# Fitting a Minibinder to a Bacterial EIIB Domain

How does a small protein grip a surface where greasy methionine and valine side chains sit among glycines, serines and a histidine? It has to shield the nonpolar atoms from water without leaving buried polar groups unpartnered. That is the problem posed by our target, a bacterial phosphotransferase system EIIB component type 2/3 domain-containing protein.

Target sequence: MPSVNGSDVKKLVIACDAGMGSSVMVASTLRSKLASQGVEVVHTPVSEIPADATVVMCHAGLAARATSTAPHAVVVPFSIFIGDPAFTKVENAIKNGETLES

Starting binder: SNHSPAEDAMYEAHLKLAVKTAKILKREYQAAPTAELPDQLIIIVRFIKSLLRKMGGVELSEEDQKTIDDIKALIN

Here is the predicted structure of the unmutated complex.
Amino acid sequence: MPSVNGSDVKKLVIACDAGMGSSVMVASTLRSKLASQGVEVVHTPVSEIPADATVVMCHAGLAARATSTAPHAVVVPFSIFIGDPAFTKVENAIKNGETLES
Amino acid sequence: SNHSPAEDAMYEAHLKLAVKTAKILKREYQAAPTAELPDQLIIIVRFIKSLLRKMGGVELSEEDQKTIDDIKALIN
């Protein structure tokens, strides 16, 4: 089970597929909210998740594919693009040094 | 509206955030173009168009339409 301390996160990957406009919004919003934390937020197709990714967020429907593509990453799925608790969980872990687990 | 009140609220929230995102990405591209930004700009413009269509052909404000037009010109 991958895990990482949020204070060690340097790159947050937002993985997407068809309908990527919602994921672009998510990535842009998180980038703005995490600007002071020195975290790079990137948006990528699920098939192109970097092998060295440590934290990946994606819609729950993509979670299995994200795990297969980046088996060492903590995959944090969300179900709704606005207001899902997963976004607050990741933000708080990064800001407060809390543990994220798959 | 062709949707329930909850669906209308959902589409409006997505549209508001999508337009805000387009403005942010436009500013980032103007300041420091990267190889990834043109694709993201295309994606967000298509998403806004899709949202407007789902909302029954709602039109953007003059200001927001100018943002979209500026983006199209930047990435052309």
């Amino acid at each position: 089970m991958p895990s990482v301390n949020g204070s060690d996160v340097k790159k947050l990957v937002i993985a997407c597929d068809a309908g990527m406009g919602s994921s672009v919004m998510v990535a842009s919003t998180l980038r703005s909210k995490l600007a002071s934390q020195g975290v790079e937020v990137v948006h990528t197709p699920v098939s192109e998740i970097p092998a060295d990714a440590t934290v990946v967020m994606c819609h729950a429907g993509l979670a299995a594919r994200a795990t297969s593509t980046a088996p060492h990453a903590v995959v944090v799925p969300f179900s709704i693009f606005i207001g899902d608790p997963a976004f607050t969980k990741v933000e708080n872990a990064i800001k407060n040094g809390e543990t994220l687990e798959s | 509206s062709n949707h329930s009140p909850a669906e209308d609220a959902m589409y409006e929230a997505h549209l508001k955030l999508a337009v805000k995102t387009a403005k942010i990405l436009k500013r980032e591209y103007q300041a420091a173009p990267t190889a990834e930004l043109p694709d993201q700009l295309i994606i967000i413009v298509r998403f806004i168009k899709s949202l407007l269509r789902k909302m029954g052909g709602v039109e953007l404000s003059e200001e927001d339409q100018k943002t979209i037009d500026d983006i199209k010109a930047l990435i052309n």

Every structure and binding effect here is computed, and none is an experimental measurement. Each round mutates the best design so far and is judged against it.

## Round 1: His14→Asn

Problem: His14, on the binder's first helix, rests against target Ile82. What happens with the smaller asparagine?

Solution: Predicted affinity is lower. No reliable pose emerges, but asparagine may be too short and polar to replace the ring.

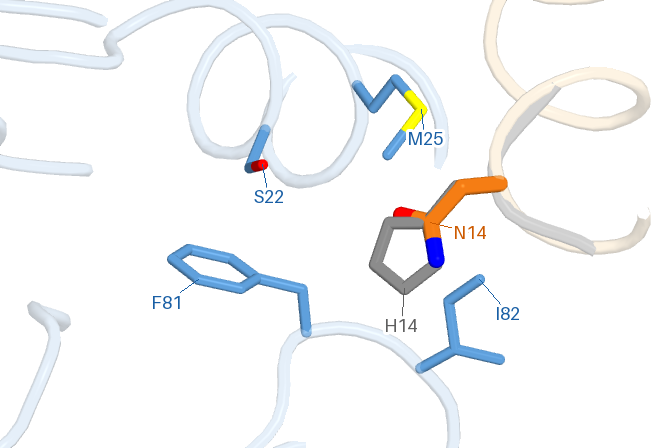
His14→Asn overlaid on the earlier pose near target Ser22, Met25, Phe81 and Ile82, with the old side chain gray, the new one orange and target residues blue. The close-ups each come from a single predicted structure, whose polar contacts are dashed; the text goes by what most predictions agree on, which may be fewer bonds.

## Round 2: Leu17→Phe and Thr21→Gln

Problem: Both first-helix residues touch target Met25, and Leu17 also reaches target Ile82. How do larger side chains fare?

Solution: The pair lowers predicted affinity. The binder's placement is uncertain, and this round cannot separate the two mutations.

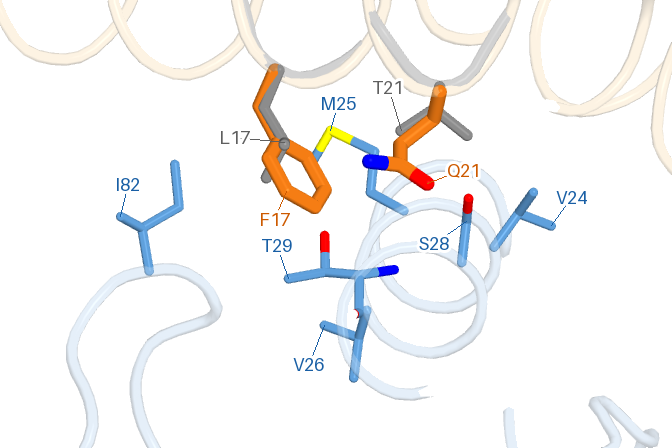
Leu17→Phe and Thr21→Gln overlaid on the earlier pose near target Val24, Met25, Ser28 and Ile82.

## Round 3: Leu17→Phe

Problem: What if only Leu17, lying against target Met25 and Ile82, is replaced?

Solution: Predicted affinity is again lower, with no dependable pose. A rigid ring probably fits less well than leucine. The effect of Thr21→Gln alone remains unknown.

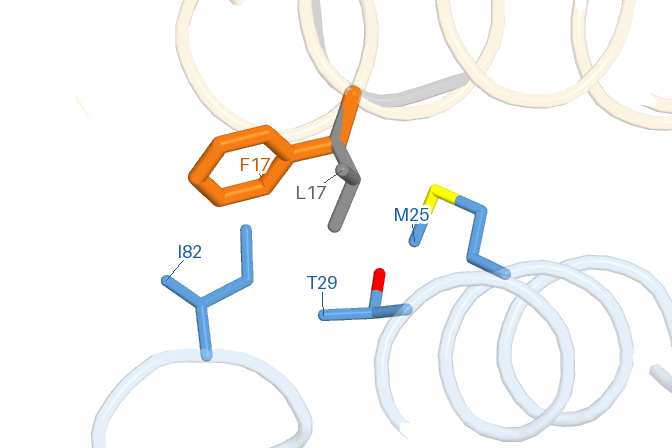
Leu17→Phe overlaid on the earlier pose near target Met25, Thr29 and Ile82.

## Round 4: Phe47→Thr

Problem: Phe47, on the binder's second helix, covers target Gly21, Ser22 and Met25. Can threonine do that job?

Solution: The variant has lower predicted affinity and cannot be placed reliably. Glycine leaves backbone exposed, which a broad ring plausibly covers better than a small polar group.

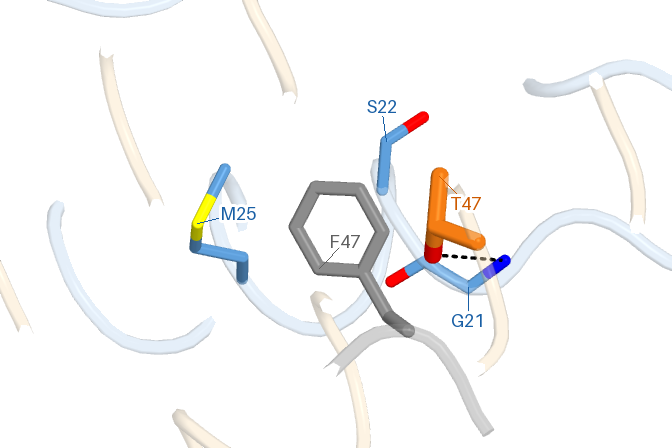
Phe47→Thr beside target Gly21, Ser22 and Met25.

## Round 5: Ala18→Ile

Problem: Ala18, on the first helix, touches target Met25. What does more hydrocarbon do here?

Solution: It lowers predicted affinity. The pose is unresolved, though branched isoleucine may crowd a space sized for a methyl group.

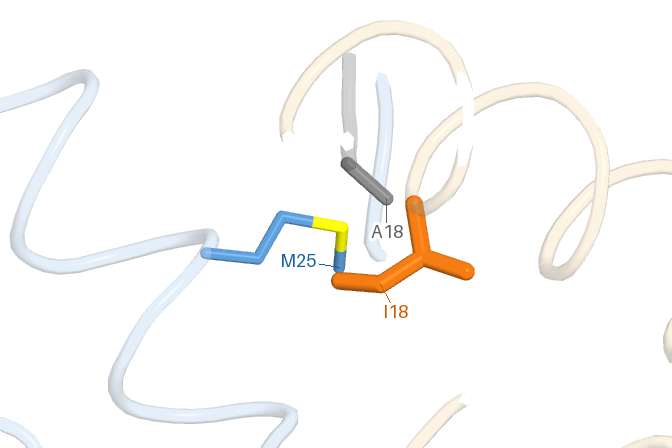
Ala18→Ile beside target Met25.

## Round 6: Asp39→Arg

Problem: Asp39, on the second helix, makes no lasting target contact. Does reversing its charge matter?

Solution: Predicted affinity is higher, and Arg39 is carried forward. It finds no consistent partner either, so contacts do not explain the gain.

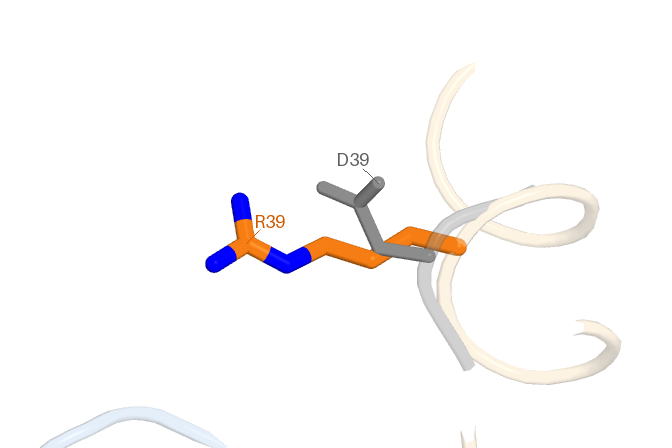
Asp39→Arg, with no target residue near enough to draw.

## Round 7: Leu25→Tyr

Problem: The binder's Leu25, on the first helix, only grazes target Val24. How does a longer, aromatic side chain fare?

Solution: Predicted affinity is much lower. Crowding is a possible cause, but there is no trustworthy pose to confirm it.

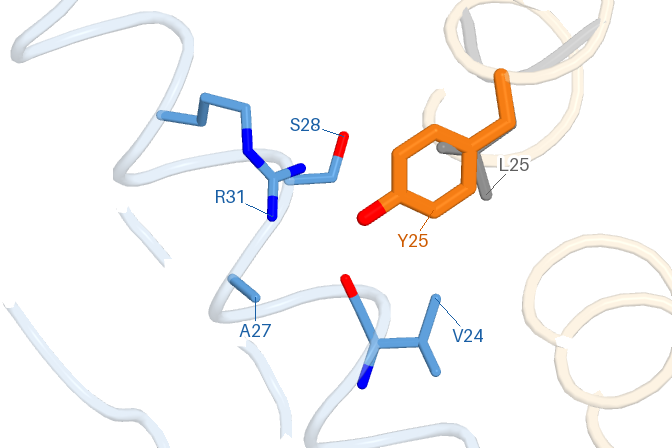
Leu25→Tyr overlaid on the earlier pose near target Val24, Ala27, Ser28 and Arg31.

## Round 8: Gln40→Asp

Problem: Gln40, on the second helix, brushes target Val24 and Arg31. What happens with a shorter, negatively charged residue?

Solution: Predicted affinity is much higher, so Asp40 stays. It nestles against target Val24 and His43 and hydrogen-bonds to that histidine, while binder Phe47 loses contact with target Ser22. Carboxylates are strong hydrogen-bond acceptors, which likely accounts for the gain.

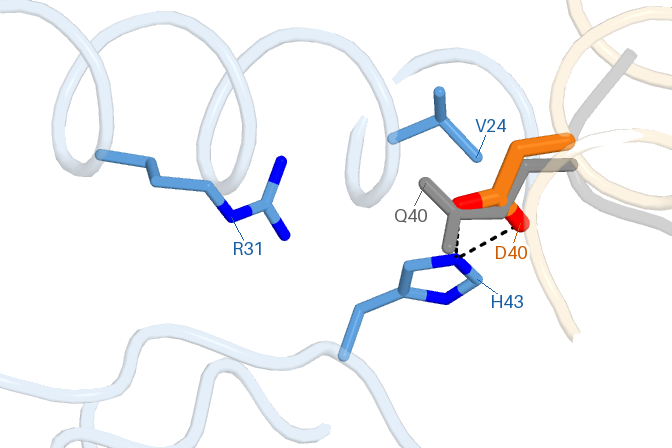
Gln40→Asp beside target Val24, Arg31 and His43.

## Round 9: Asp40→Asn

Problem: Asp40 touches target Val24 and bonds to target His43. Can a neutral residue of similar shape stand in?

Solution: The swap gives much lower predicted affinity. Asn40 keeps the valine contact but loses the histidine, although Phe47 regains target Ser22. This suggests that the carboxylate's chemistry matters beyond its shape.

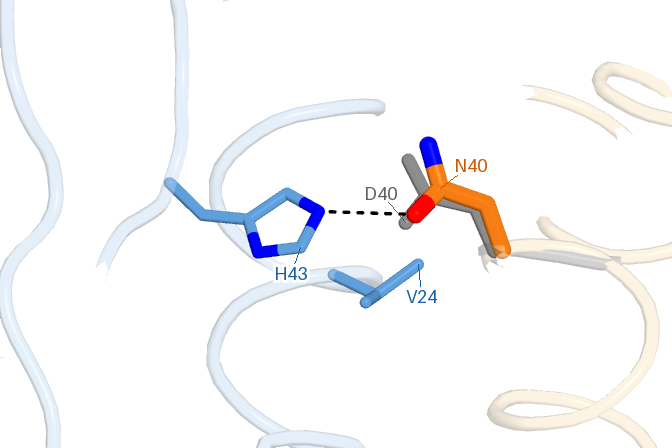
Asp40→Asn beside target Val24 and His43.

## Round 10: Ile43→Thr

Problem: The binder's Ile43, on the second helix, leans on target Val24. What does a smaller, more polar residue change?

Solution: Predicted affinity is about the same, and Ile43 is retained. Threonine still touches that valine, binder Ile44 joins it, and Phe47 regains target Ser22. These adjustments may offset the lost bulk.

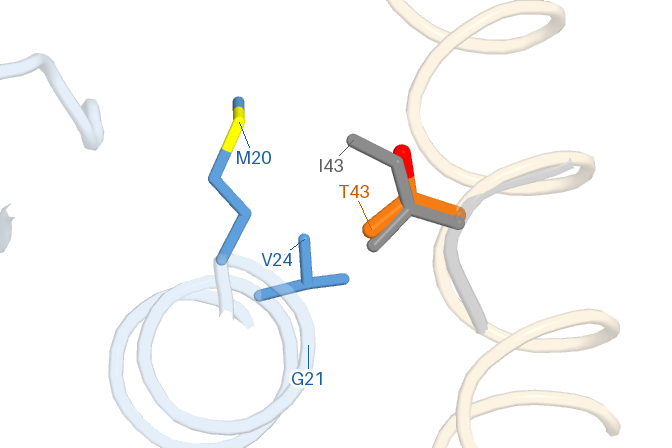
Ile43→Thr beside target Met20, Gly21 and Val24.

## Round 11: Ile24→Lys and Pro38→Arg

Problem: The binder's first-helix Ile24 skims target Ser28 and Ser32, while second-helix Pro38 has no regular partner. What do two positive charges bring?

Solution: Together they give higher predicted affinity, and both are kept. Lys24 hydrogen-bonds to target Ser32, whereas Arg38 makes no stable contact. Pairing an amine with a hydroxyl plausibly helps, but neither mutation can be credited alone.

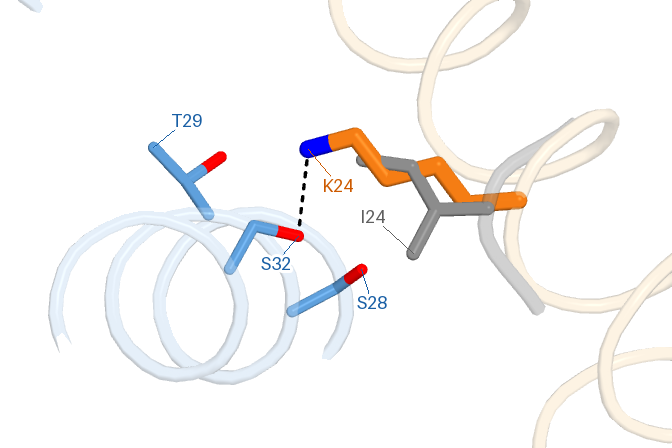
Ile24→Lys beside target Ser28, Thr29 and Ser32.

## Round 12: His14→Glu

Problem: In the best design so far, His14 contacts target Met25 and Ile82. Does glutamate suit this spot?

Solution: Predicted affinity comes out lower. Glu14 only brushes target Met25, Phe81 and Ile82, and binder Ile43 loses a contact with target Gly19. As with asparagine, these nonpolar neighbors seem to prefer the ring.

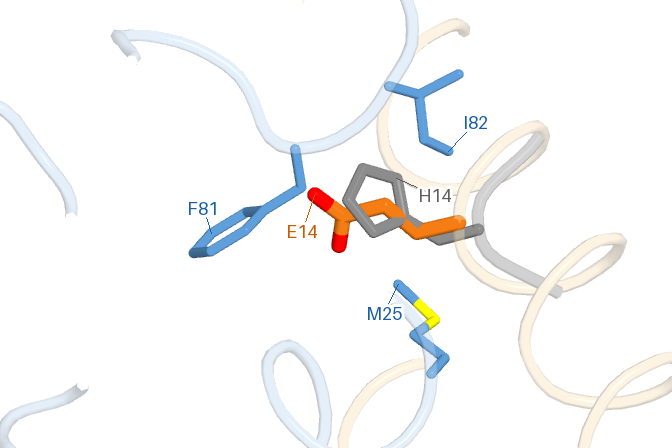
His14→Glu beside target Met25, Phe81 and Ile82.

## Round 13: Arg39→Tyr and Phe47→Val

Problem: Arg39 now lightly touches target His43, and Phe47 spans target Gly21, Ser22 and Met25. What if one position gains a ring and the other gives one up?

Solution: Much lower predicted affinity follows. Tyr39 has no persistent contact, and Val47 reaches only target Gly21. Binder His14 and Ile44 pick up target Phe81 and Met25, respectively, while Ile43 loses target Gly19. Reduced coverage at position 47 would fit round 4, but removing Arg39 may also contribute.

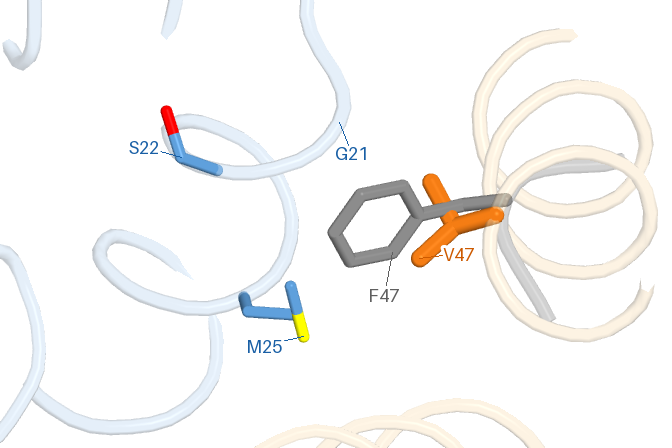
Phe47→Val beside target Gly21, Ser22 and Met25.

## Round 14: Asp40→Ser

Problem: Asp40 sits against target Val24 and His43, hydrogen-bonding to the latter. Can a hydroxyl serve instead?

Solution: With serine, predicted affinity is lower. The hydrogen bond survives but the packing does not, and binder Ile43 trades target Gly19 for Met20. The bond alone apparently cannot match aspartate's charge and fit.

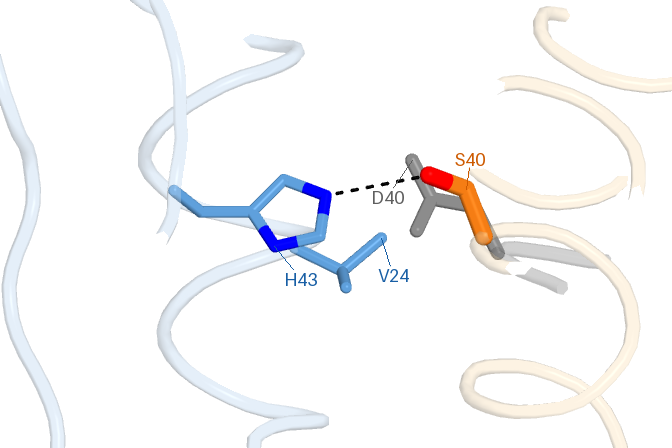
Asp40→Ser beside target Val24 and His43.

## Round 15: Lys24→Tyr and Leu25→Phe

Problem: Binder Lys24 bonds to target Ser32, and binder Leu25 grazes target Val24 and Ser28. How do two aromatics compare?

Solution: Their predicted affinity is much lower. Tyr24 loses the bond and just skims target Ser28. Phe25 presses against target Val24 and Ser28, but binder Thr21 no longer packs against target Met25, nor Asp40 against target Val24 and His43. The added bulk may pry other contacts apart, though each mutation's share is unknown.

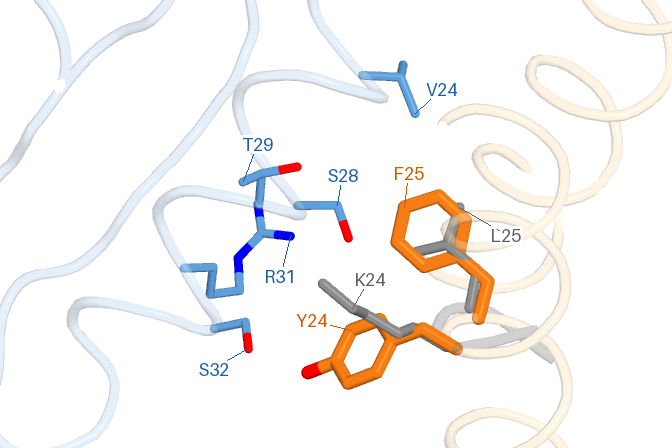
Lys24→Tyr and Leu25→Phe beside target Val24, Ser28, Thr29, Arg31 and Ser32.

## Round 16: Glu36→Arg

Problem: Glu36, on the second helix, has no sustained target contact. What does charge reversal do here?

Solution: Predicted affinity is essentially unchanged, so Glu36 stays. Arg36 approaches the similarly charged target Arg31, while Asp40 loses packing with target His43 and Ile43 with target Gly19. These contacts do not explain why there is so little effect.

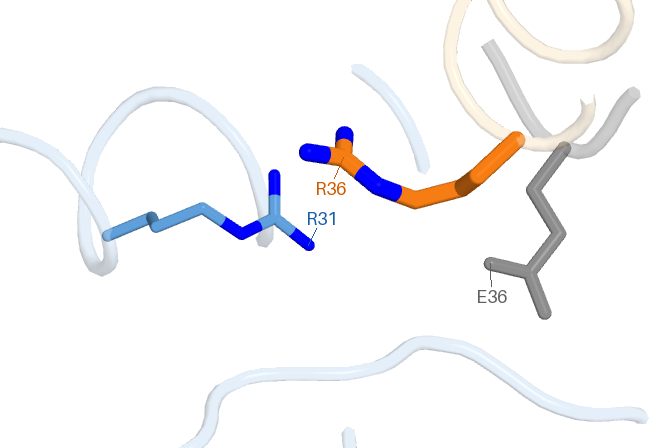
Glu36→Arg beside target Arg31.

## The resulting design

The best design overall carries Ile24→Lys, Pro38→Arg, Asp39→Arg and Gln40→Asp. Its predicted affinity is much higher than the starting binder's, and its interface is modelled with confidence.

Final sequence: SNHSPAEDAMYEAHLKLAVKTAKKLKREYQAAPTAELRRDLIIIVRFIKSLLRKMGGVELSEEDQKTIDDIKALIN

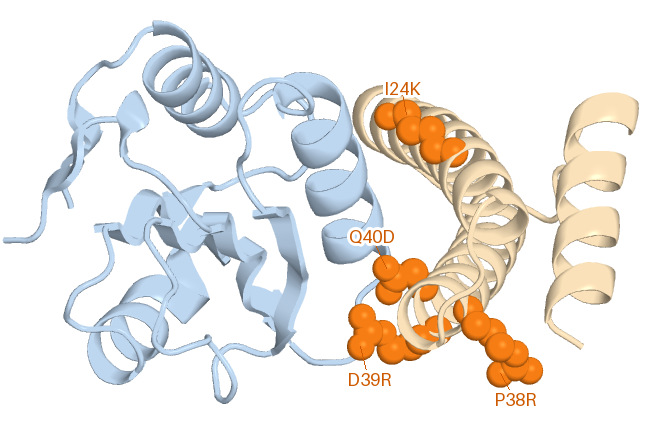
The final complex, with the target pale blue, the binder pale orange and side chains that differ from the start as orange spheres.

## What this target wants

The predictions favor a snug, mostly nonpolar cover over target Met25 and Ile82. On the binder's first helix, that means histidine's ring at 14, leucine at 17 and a small alanine at 18, with Thr21 alongside. On the second helix, they favor a broad aromatic at 47 over target Gly21, Ser22 and Met25, while position 43 accepts isoleucine or threonine.

The clearest polar preference is aspartate at binder position 40, paired with target His43. Arginine beats aspartate at 39 for reasons the contacts leave open, and binder Lys24, which reaches target Ser32, is favored jointly with Arg38.

The models argue against extra bulk at binder positions 17, 18 and 25, asparagine or glutamate at 14, small residues at 47, and neutral substitutes for Asp40.